Changing an antibody against a bacteriophage protein

The target is a bacteriophage protein from Pseudomonadota: MAELVRSKTISLVKPIAHDASKTTYEVVELSEPTLLQVQQFYDEQTKSGSLSGMGLLIALVSGVPREAIKKMAFTDYKACEVYMMRFLAYSPTGDDGAK

The starting antibody Fv, numbered sequentially along each chain, is: VH: EVQLVESGGGLVQPGGSLRLSCAASGFTFRDPGSNWVRQAPGKGLEWVGEIRKNTGSTTTHYAESVKGRFTISRDDSKNSLYLQMNSLKTEDTAVYYCARDVLELVDGALVYHPFGPWGQGTTVTVSS VL: DIVMTQTPLSLSVTPGQPASISCKSSQSLVNSDGEIYLNWVLQKPGQSPQRLIYENSIRYSGVPDRFSGSGSGTDFTLKISRVEAEDVGVYYCMQSYKDDTFGQGTKLEIK

A model of the two together, with the target as the first chain:
């Protein structure tokens, strides 16, 4: 469908208050993860499961703290997950399309 | 790791002005909160004020004892925090510390920690 | 302003014995999600303050497990199960719920 853009702003259907930083998150700014961030994702997934791993990856690329990630409406979380999974499932052979 | 270094302290007369700086190094994540805290000789810690940068806005808050006389600012391009002190009183004599909130990775979670690193302090003496 | 009141203001402890420091706030430090905005900071002699405990009970990395925090609402306690010589200094509770304020400090000394 659409080409993979390297950053995206996801508007949250349910904004998240994070009292410790006195911030209300109305959007989550996602970007292509670095190799280190992907490694951190896989390590956390192995240790604590897929929801915890993806939650960490979203936090690492967006700068949204864990306490706020835990409060995301699940459909907002899934919107973030769908976008991030496009990077994790990326294949160079799919890019070429030739042969 | 993040390191903070304060500077600009010195001797000043009552009614005078002084500008303190806090330079940060090793900063890795957006930090929405930065604070000035002071400690008068032989006394405890007293919060002076904060500056926060959230999406689209910057806010400041001050302790009542300094409101209207002190101004906190930041310059993210220089990774620096500033405290402008005007109309100084002898009661303002203290060691001034900067301290910053941080986001840190702890056990697979990115955790917001208030008052993460602290600087070494700079001494302000207000006397006739 | 949220006022933080510590007791005692000074504490002298024989090495190996427990120590307990009370901190009371003028308003609840617990938000609607149950998060507790009470922190503990230690200032050792001649040093800058350093972080000890956040969210009432969670130790920062590198803080020995003999330090524990407890309490809720407006009443909080820092306990040291077995005091060591390196624990000497002034302990402050600090609320981070609104306009960050410190208790008066509790000076811990070794007998």

Nothing here is measured in a laboratory, and all structures and binding outcomes are computed predictions.

Q: Heavy-chain Ala109, in CDR-H3, rests against target Arg66. What does the change A109E do?

A: It is expected to hurt, so the starting sequence remains the working design. The variant has no reliable modelled placement from which to read contacts. Glutamate might seem a natural partner for arginine, but its extra bulk may be hard to fit here.

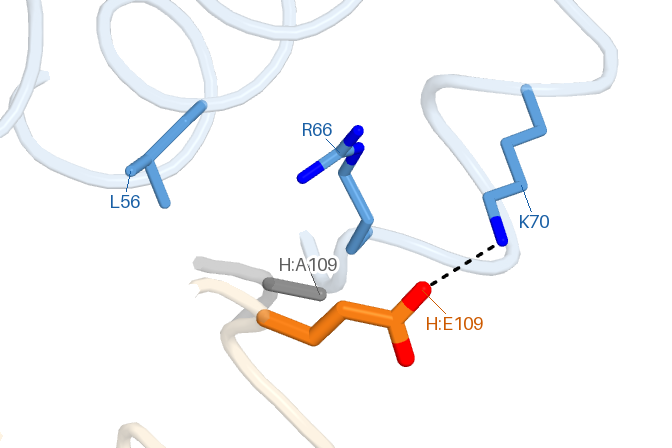
Heavy-chain A109E is shown with target Leu56, Arg66 and Lys70, with the old side chain gray, the new one orange and the target's residues blue. Dashes in these pictures mark polar contacts in a single prediction; the text follows the consensus of the predictions, so the two can differ.

Q: This round combines heavy-chain R30K, G56K and G108S with light-chain Y37F. Heavy-chain Arg30 and Gly56 have no lasting contacts, and Gly108 grazes target Glu44 and Leu56. Light-chain Tyr37 lies against target Asp19 and Ala20, hydrogen bonding to the latter's backbone. How does the set fare?

A: It ranks higher, and all four changes enter the working design. Heavy-chain Lys30 and Lys56 form salt bridges with target Glu29 and Glu26 respectively, and heavy-chain Ser108 makes a backbone hydrogen bond with target Arg66. Light-chain Phe37 keeps the packing without the hydrogen bond. Pairing lysines with acidic residues plausibly helps, but no single change can be credited.

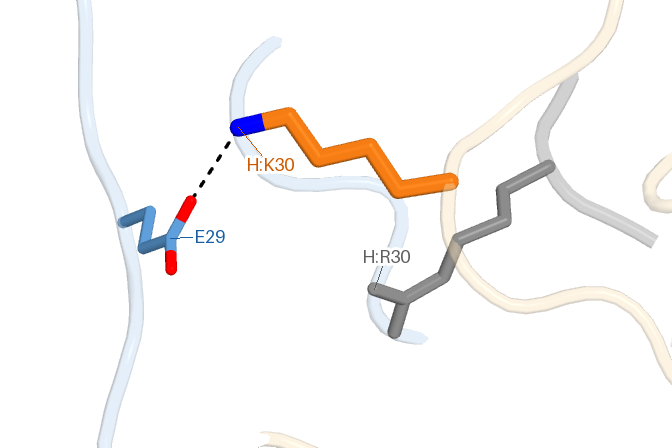
Heavy-chain R30K is shown with target Glu29.

Q: Heavy-chain Leu103 sits against target Gly63 and Pro65, and heavy-chain Tyr112 against target His18, Ala20, Ser21 and Pro65. Heavy-chain Leu105 only brushes target Gln40 and Leu56, as light-chain Ser96 does target Lys22. What follows from heavy-chain L103I, L105V and Y112L with light-chain S96I?

A: The variant is predicted to bind far worse and is dropped. Its position on the target is uncertain. Losing a broad aromatic ring and adding side chains that branch near the backbone could each disturb the fit.

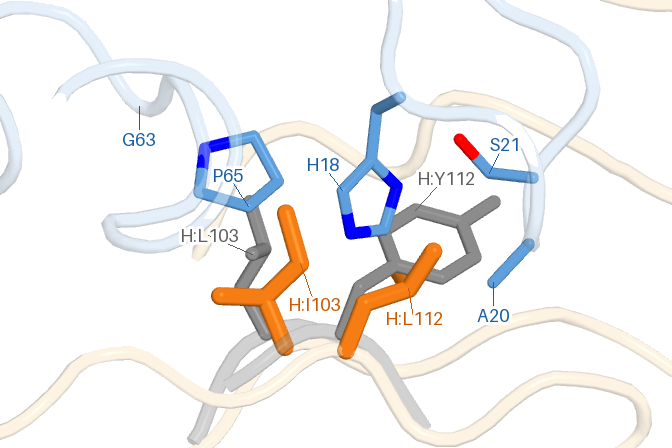
Heavy-chain Y112L and L103I are shown with target His18, Ala20, Ser21, Gly63 and Pro65.

Q: What about heavy-chain Y112F alone, which removes just the hydroxyl from the ring touching target His18, Ala20, Ser21 and Pro65?

A: This ranks lower, so tyrosine stays. Phenylalanine keeps the other partners but loses target Pro65. Heavy-chain Phe29 and Leu110 now meet target Leu60, and heavy-chain Leu110 leaves target Gly63. The hydroxyl may suit this partly polar patch, though it shows no specific hydrogen bond.

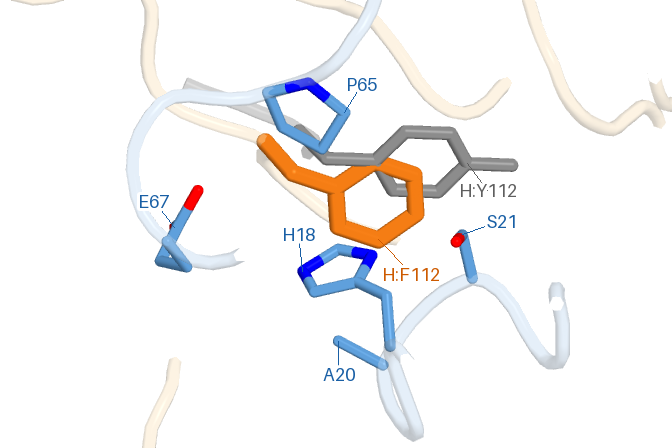
Heavy-chain Y112F is shown with target His18, Ala20, Ser21, Pro65 and Glu67.

Q: In the working design, heavy-chain Ala109 makes only glancing contact with target Arg66. How does A109L compare?

A: It is predicted to impair binding, and alanine is retained. Leucine does press against target Arg66, so the contacts do not explain the result. With glutamate also ranking lower, the position may simply prefer a small side chain.

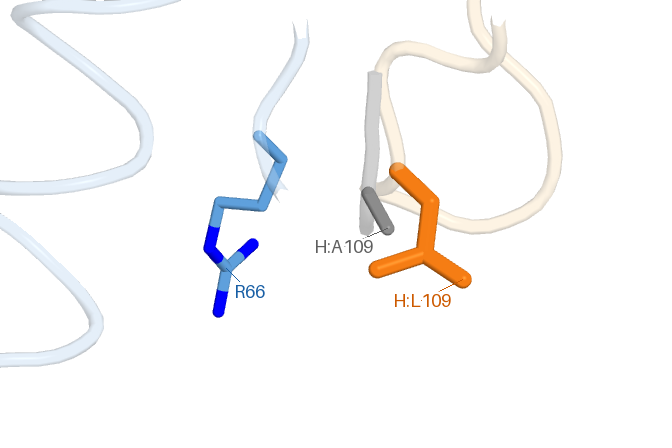
Heavy-chain A109L is shown with target Arg66.

Q: Light-chain Ser96, in CDR-L3, scarcely reaches target Lys22. What happens with S96Y?

A: The change is expected to help and is carried forward. Tyrosine lies against target Ala20 and makes a backbone hydrogen bond with target Lys22. Heavy-chain Ala109 settles back onto target Arg66, while losses include the salt bridge from heavy-chain Glu50 to target Lys22. The ring probably fills space that serine leaves open.

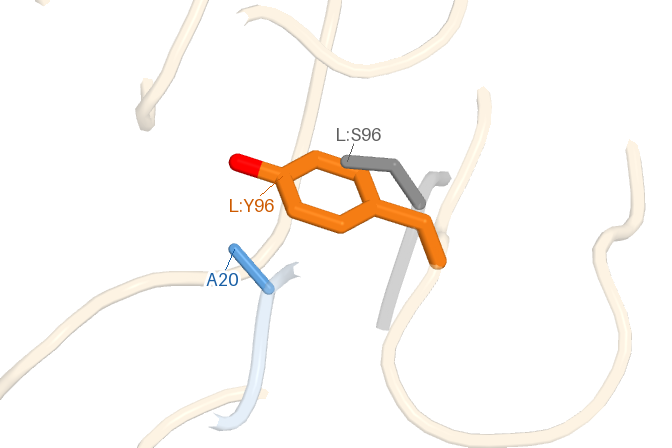
Light-chain S96Y is shown with target Ala20.

Q: Heavy-chain Leu110 nestles against target Ala59 and Gly63, and its backbone hydrogen bonds to that of target Arg66. What is the effect of L110F?

A: It ranks far lower, and leucine stays. No dependable complex emerges. One inference is that a rigid ring cannot fit where the two backbones approach so closely, even though it is hydrophobic like leucine.

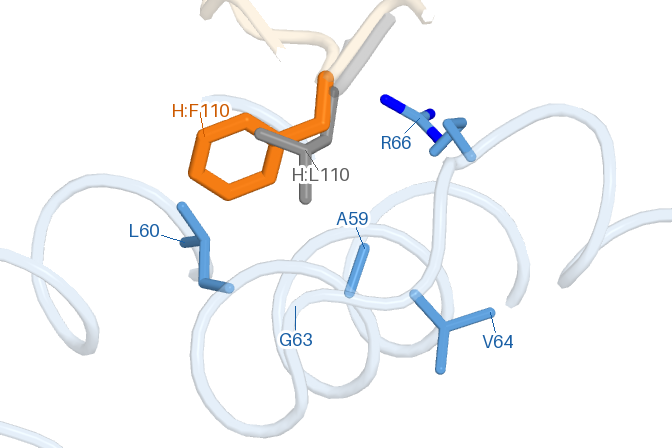
Heavy-chain L110F is shown with target Ala59, Leu60, Gly63, Val64 and Arg66.

Q: With light-chain Tyr96 now present, heavy-chain Tyr112 still touches target His18, Ala20, Ser21 and Pro65. How does Y112F do in this setting?

A: Again it is predicted to bind worse and is set aside. This time the ring keeps every partner, and light-chain Glu55 even moves away from the like-charged target Glu67. The contacts offer no explanation, but the repeated outcome suggests that the hydroxyl matters.

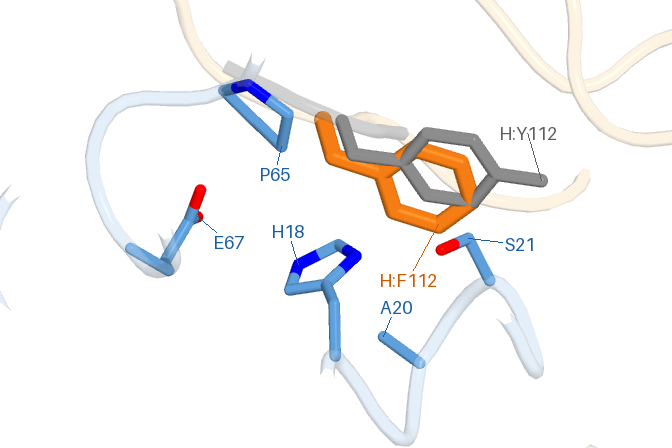
Heavy-chain Y112F is shown among target His18, Ala20, Ser21, Pro65 and Glu67.

Q: Light-chain Asn31, in CDR-L1, hydrogen bonds to target Asp19. What comes of N31Q, which lengthens the side chain by one carbon?

A: It is expected to hurt greatly, so asparagine remains. Glutamine still bonds to target Asp19, leaving the large drop without an obvious cause. Perhaps the longer, more flexible side chain makes that bond at a greater cost in strain or lost motion.

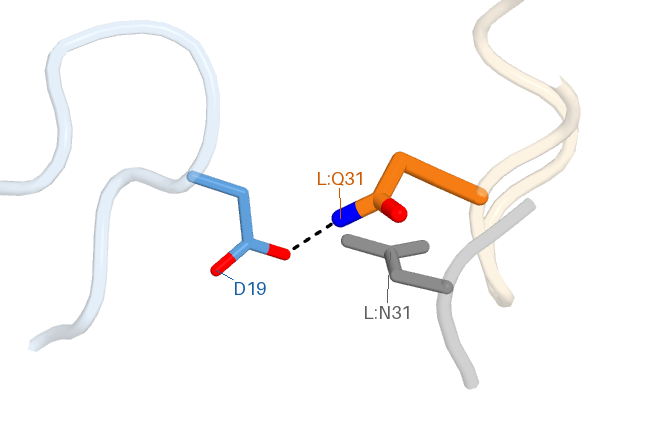
Light-chain N31Q is shown with target Asp19.

Q: This round makes heavy-chain F29M, L105G, S108K and Y112H. On that chain, Phe29 leans on target Gly63, and Tyr112 on target His18, Ala20, Ser21 and Pro65. Heavy-chain Leu105 skims target Gln40, Leu56 and Leu60, and heavy-chain Ser108 skims target Glu44 and Leu56. Where does the combination rank?

A: It ranks far lower, and none of it is kept. The antibody cannot be placed with any certainty. Altered aromatic packing or a loop loosened by glycine could contribute, but the four effects cannot be separated.

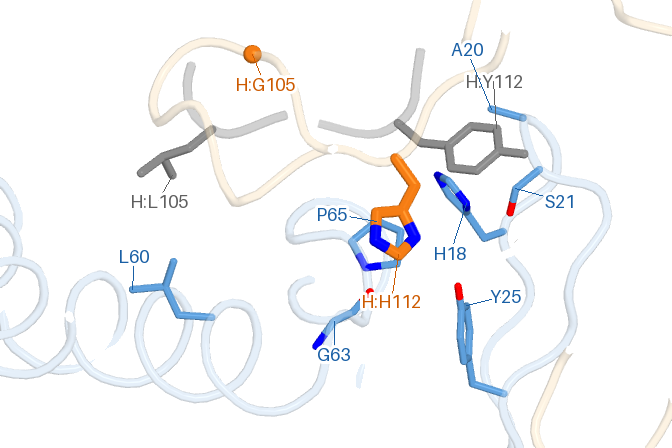
Heavy-chain Y112H and L105G are shown with target His18, Ala20, Ser21, Tyr25, Leu60, Gly63 and Pro65.

Q: Heavy-chain Y112S puts a small hydroxyl-bearing side chain in place of the ring that spans target His18, Ala20, Ser21 and Pro65. What is the result?

A: Binding is predicted to be much worse, and the working design stands. There is no trustworthy arrangement to inspect. Serine is presumably too short to bridge these two stretches of the target, or to put its hydroxyl where tyrosine does.

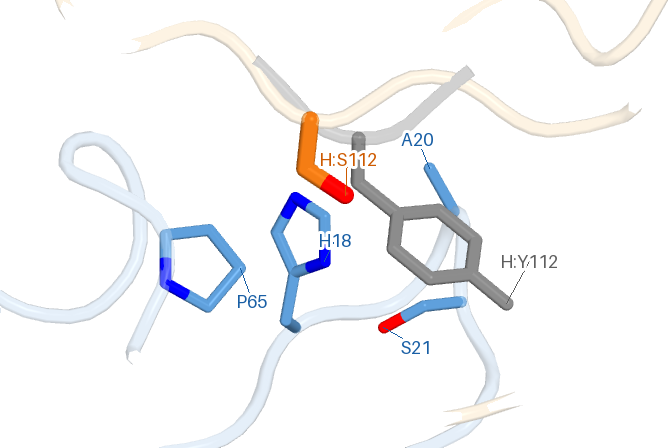
Heavy-chain Y112S is shown with target His18, Ala20, Ser21 and Pro65.

Q: Light-chain Glu35, in CDR-L1, forms a salt bridge with target Lys71 but sits near the like-charged target Asp19. How does E35P fare?

A: It is predicted to impair binding and is not adopted. Proline rests on target Asp19 and Ala20, giving up both the repulsion and the salt bridge. Light-chain Asn31 also loses its bond to target Asp19, and light-chain Asp33 its bridge to target Lys71. Proline may reshape the loop at its neighbours' expense.

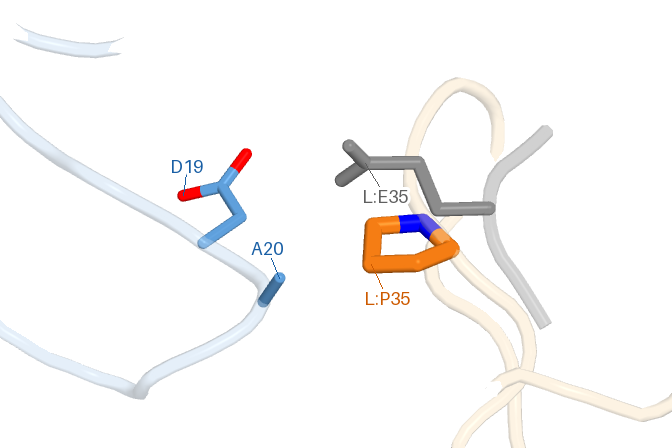
Light-chain E35P is shown with target Asp19 and Ala20, with the old binder laid onto the new pose.

Q: Heavy-chain Phe29, in CDR-H1, lies against target Gly63. What does adding a hydroxyl through F29Y do?

A: It is predicted to improve binding greatly and joins the working design. Tyrosine keeps the Gly63 contact and hydrogen bonds to the backbone of target Leu60. Heavy-chain Glu50 regains its salt bridge with target Lys22, although hydrogen bonds to target Ser21 and Lys22 are lost elsewhere. The ring likely holds its hydroxyl within easy reach of an available backbone group.

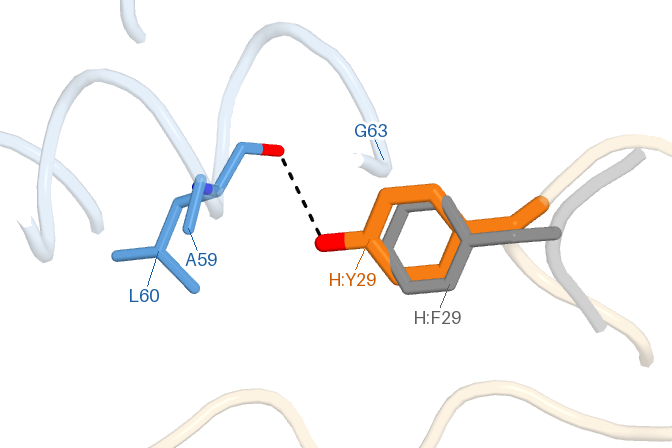
Heavy-chain F29Y is shown with target Ala59, Leu60 and Gly63.

Q: Heavy-chain Arg52, in CDR-H2, lies against target Lys22, bringing two positive charges together. What happens with R52H?

A: The variant ranks far lower, so arginine stays. Histidine touches target Ser21 and Thr23 and bonds to the Ser21 backbone, while heavy-chain Asn54 loses its hydrogen bond to target Thr23. Arginine's long reach may be worth more than the repulsion costs, especially with acidic antibody residues already pairing with that lysine.

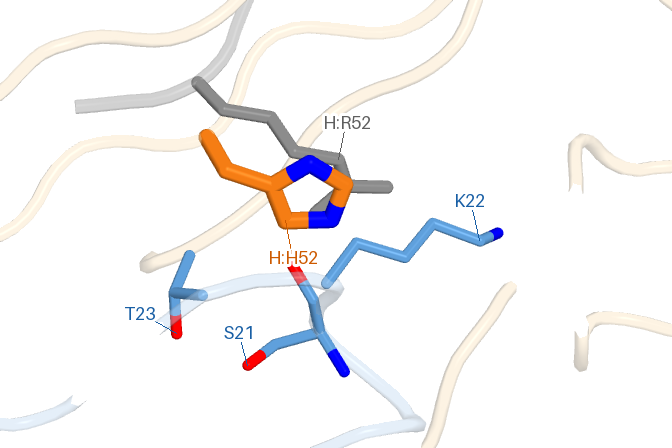
Heavy-chain R52H is shown with target Ser21, Lys22 and Thr23.

Q: Heavy-chain Tyr29, Leu103 and Leu110 gather around target Gly63, also engaging target Ala59, Pro65 and the backbones of Leu60 and Arg66. Light-chain Asp33 pairs with target Lys71. What is the effect of heavy-chain Y29F, L103V and L110I with light-chain D33E?

A: Together they are expected to hurt severely and are discarded. The modelled complex is too uncertain to give contacts. Y29F undoes a large predicted gain and probably contributes, while the other changes preserve chemistry but alter shape or reach, with unknown individual effects.

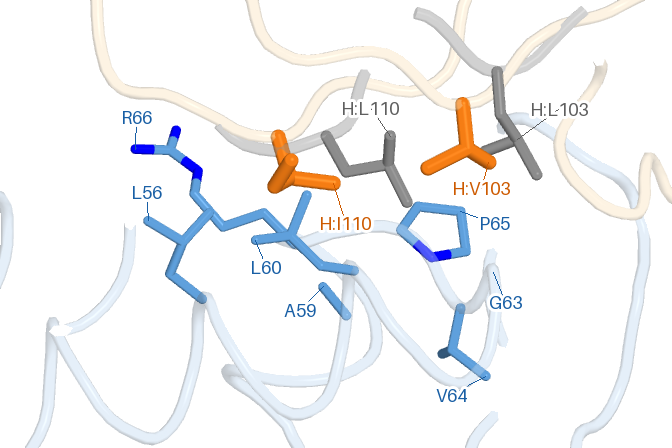
Heavy-chain L110I and L103V are shown with target Leu56, Ala59, Leu60, Gly63, Val64, Pro65 and Arg66.

Q: Light-chain Asn31 still hydrogen bonds to target Asp19. How does an aromatic side chain, N31Y, compare?

A: It is predicted to bind far worse, and asparagine is kept. Tyrosine leans on target Asp19 without the hydrogen bond, and light-chain Asp33 comes close to that same negative charge. Taken with N31Q, this suggests that the site favors a short polar side chain.

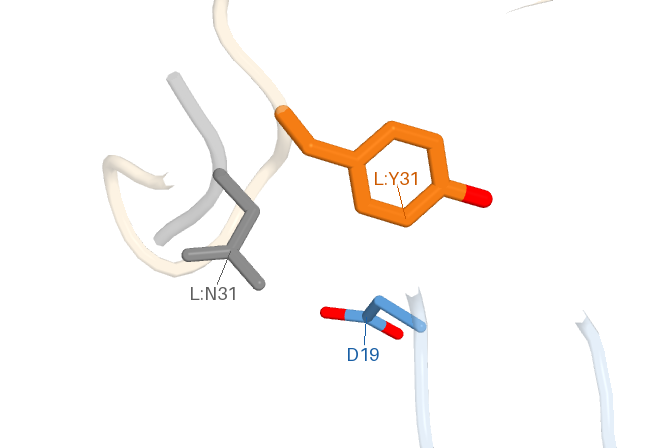
Light-chain N31Y is shown with target Asp19.

Q: Heavy-chain Tyr29 covers target Gly63 and bonds to the backbone of target Leu60. What does Y29N, with a different hydrogen-bonding group, do?

A: It ranks far lower, leaving tyrosine in place. Asparagine makes no persistent contact with the target. Since phenylalanine also ranks far below tyrosine, this position seems to need both the ring's reach and the hydroxyl at its tip.

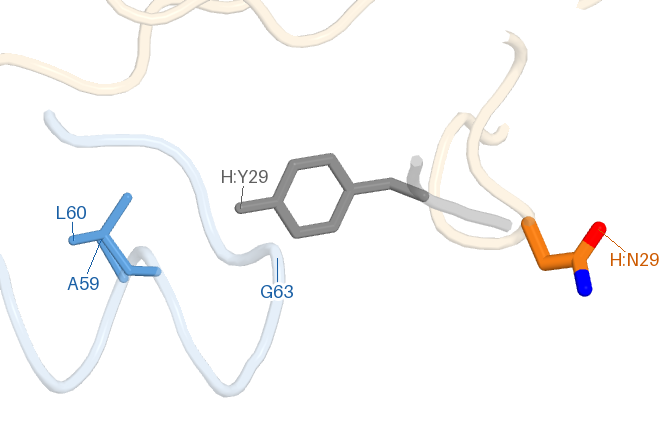
Heavy-chain Y29N is shown with target Ala59, Leu60 and Gly63.

The best design overall carries heavy-chain F29Y, R30K, G56K and G108S with light-chain Y37F and S96Y. It is predicted to bind far better than the start, and its interface is modelled with confidence.

Its sequence is: VH: EVQLVESGGGLVQPGGSLRLSCAASGFTYKDPGSNWVRQAPGKGLEWVGEIRKNTKSTTTHYAESVKGRFTISRDDSKNSLYLQMNSLKTEDTAVYYCARDVLELVDSALVYHPFGPWGQGTTVTVSS VL: DIVMTQTPLSLSVTPGQPASISCKSSQSLVNSDGEIFLNWVLQKPGQSPQRLIYENSIRYSGVPDRFSGSGSGTDFTLKISRVEAEDVGVYYCMQYYKDDTFGQGTKLEIK

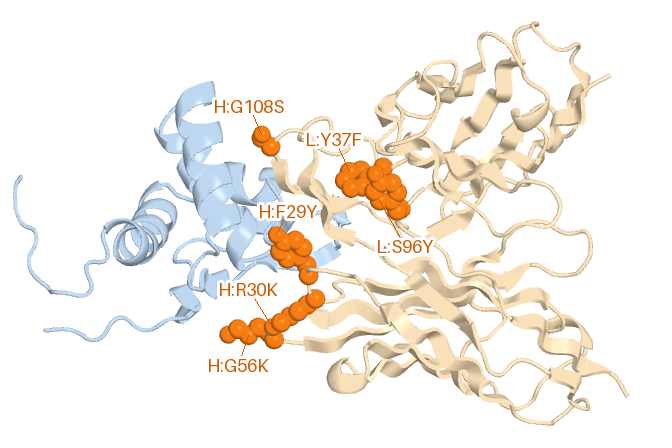
The whole final complex is shown with the target pale blue, the binder pale orange and the side chains that differ from the start as orange spheres.

Against this target, the predictions favor a close fit over the stretch from Ala59 to Arg66. Heavy-chain Tyr29 supplies a ring over target Gly63 and a hydrogen bond to the Leu60 backbone. Heavy-chain Leu103 and Leu110 add aliphatic packing, with a small alanine at position 109. Heavy-chain Tyr112 links target Pro65 to His18, Ala20 and Ser21, and is preferred to both phenylalanine and serine.

Around that core, they favor a short amide at light-chain Asn31 for target Asp19 and the long heavy-chain Arg52 beside target Lys22. Acidic partners meet the target's lysines: heavy-chain Glu50 and light-chain Asp100 for Lys22, and light-chain Asp33 for Lys71. Heavy-chain Lys30 pairs with target Glu29, although none of these salt bridges is tested alone. Tyrosine is also preferred to serine at light-chain position 96, even though its contacts do not persist in the final model.

The predictions argue against extra bulk at heavy-chain positions 109 and 110 or light-chain position 31, proline at light-chain position 35, and removing the ring or hydroxyl from heavy-chain Tyr29 or Tyr112. They also caution against replacing a residue merely because it sits near a like charge, since it may be supporting other contacts.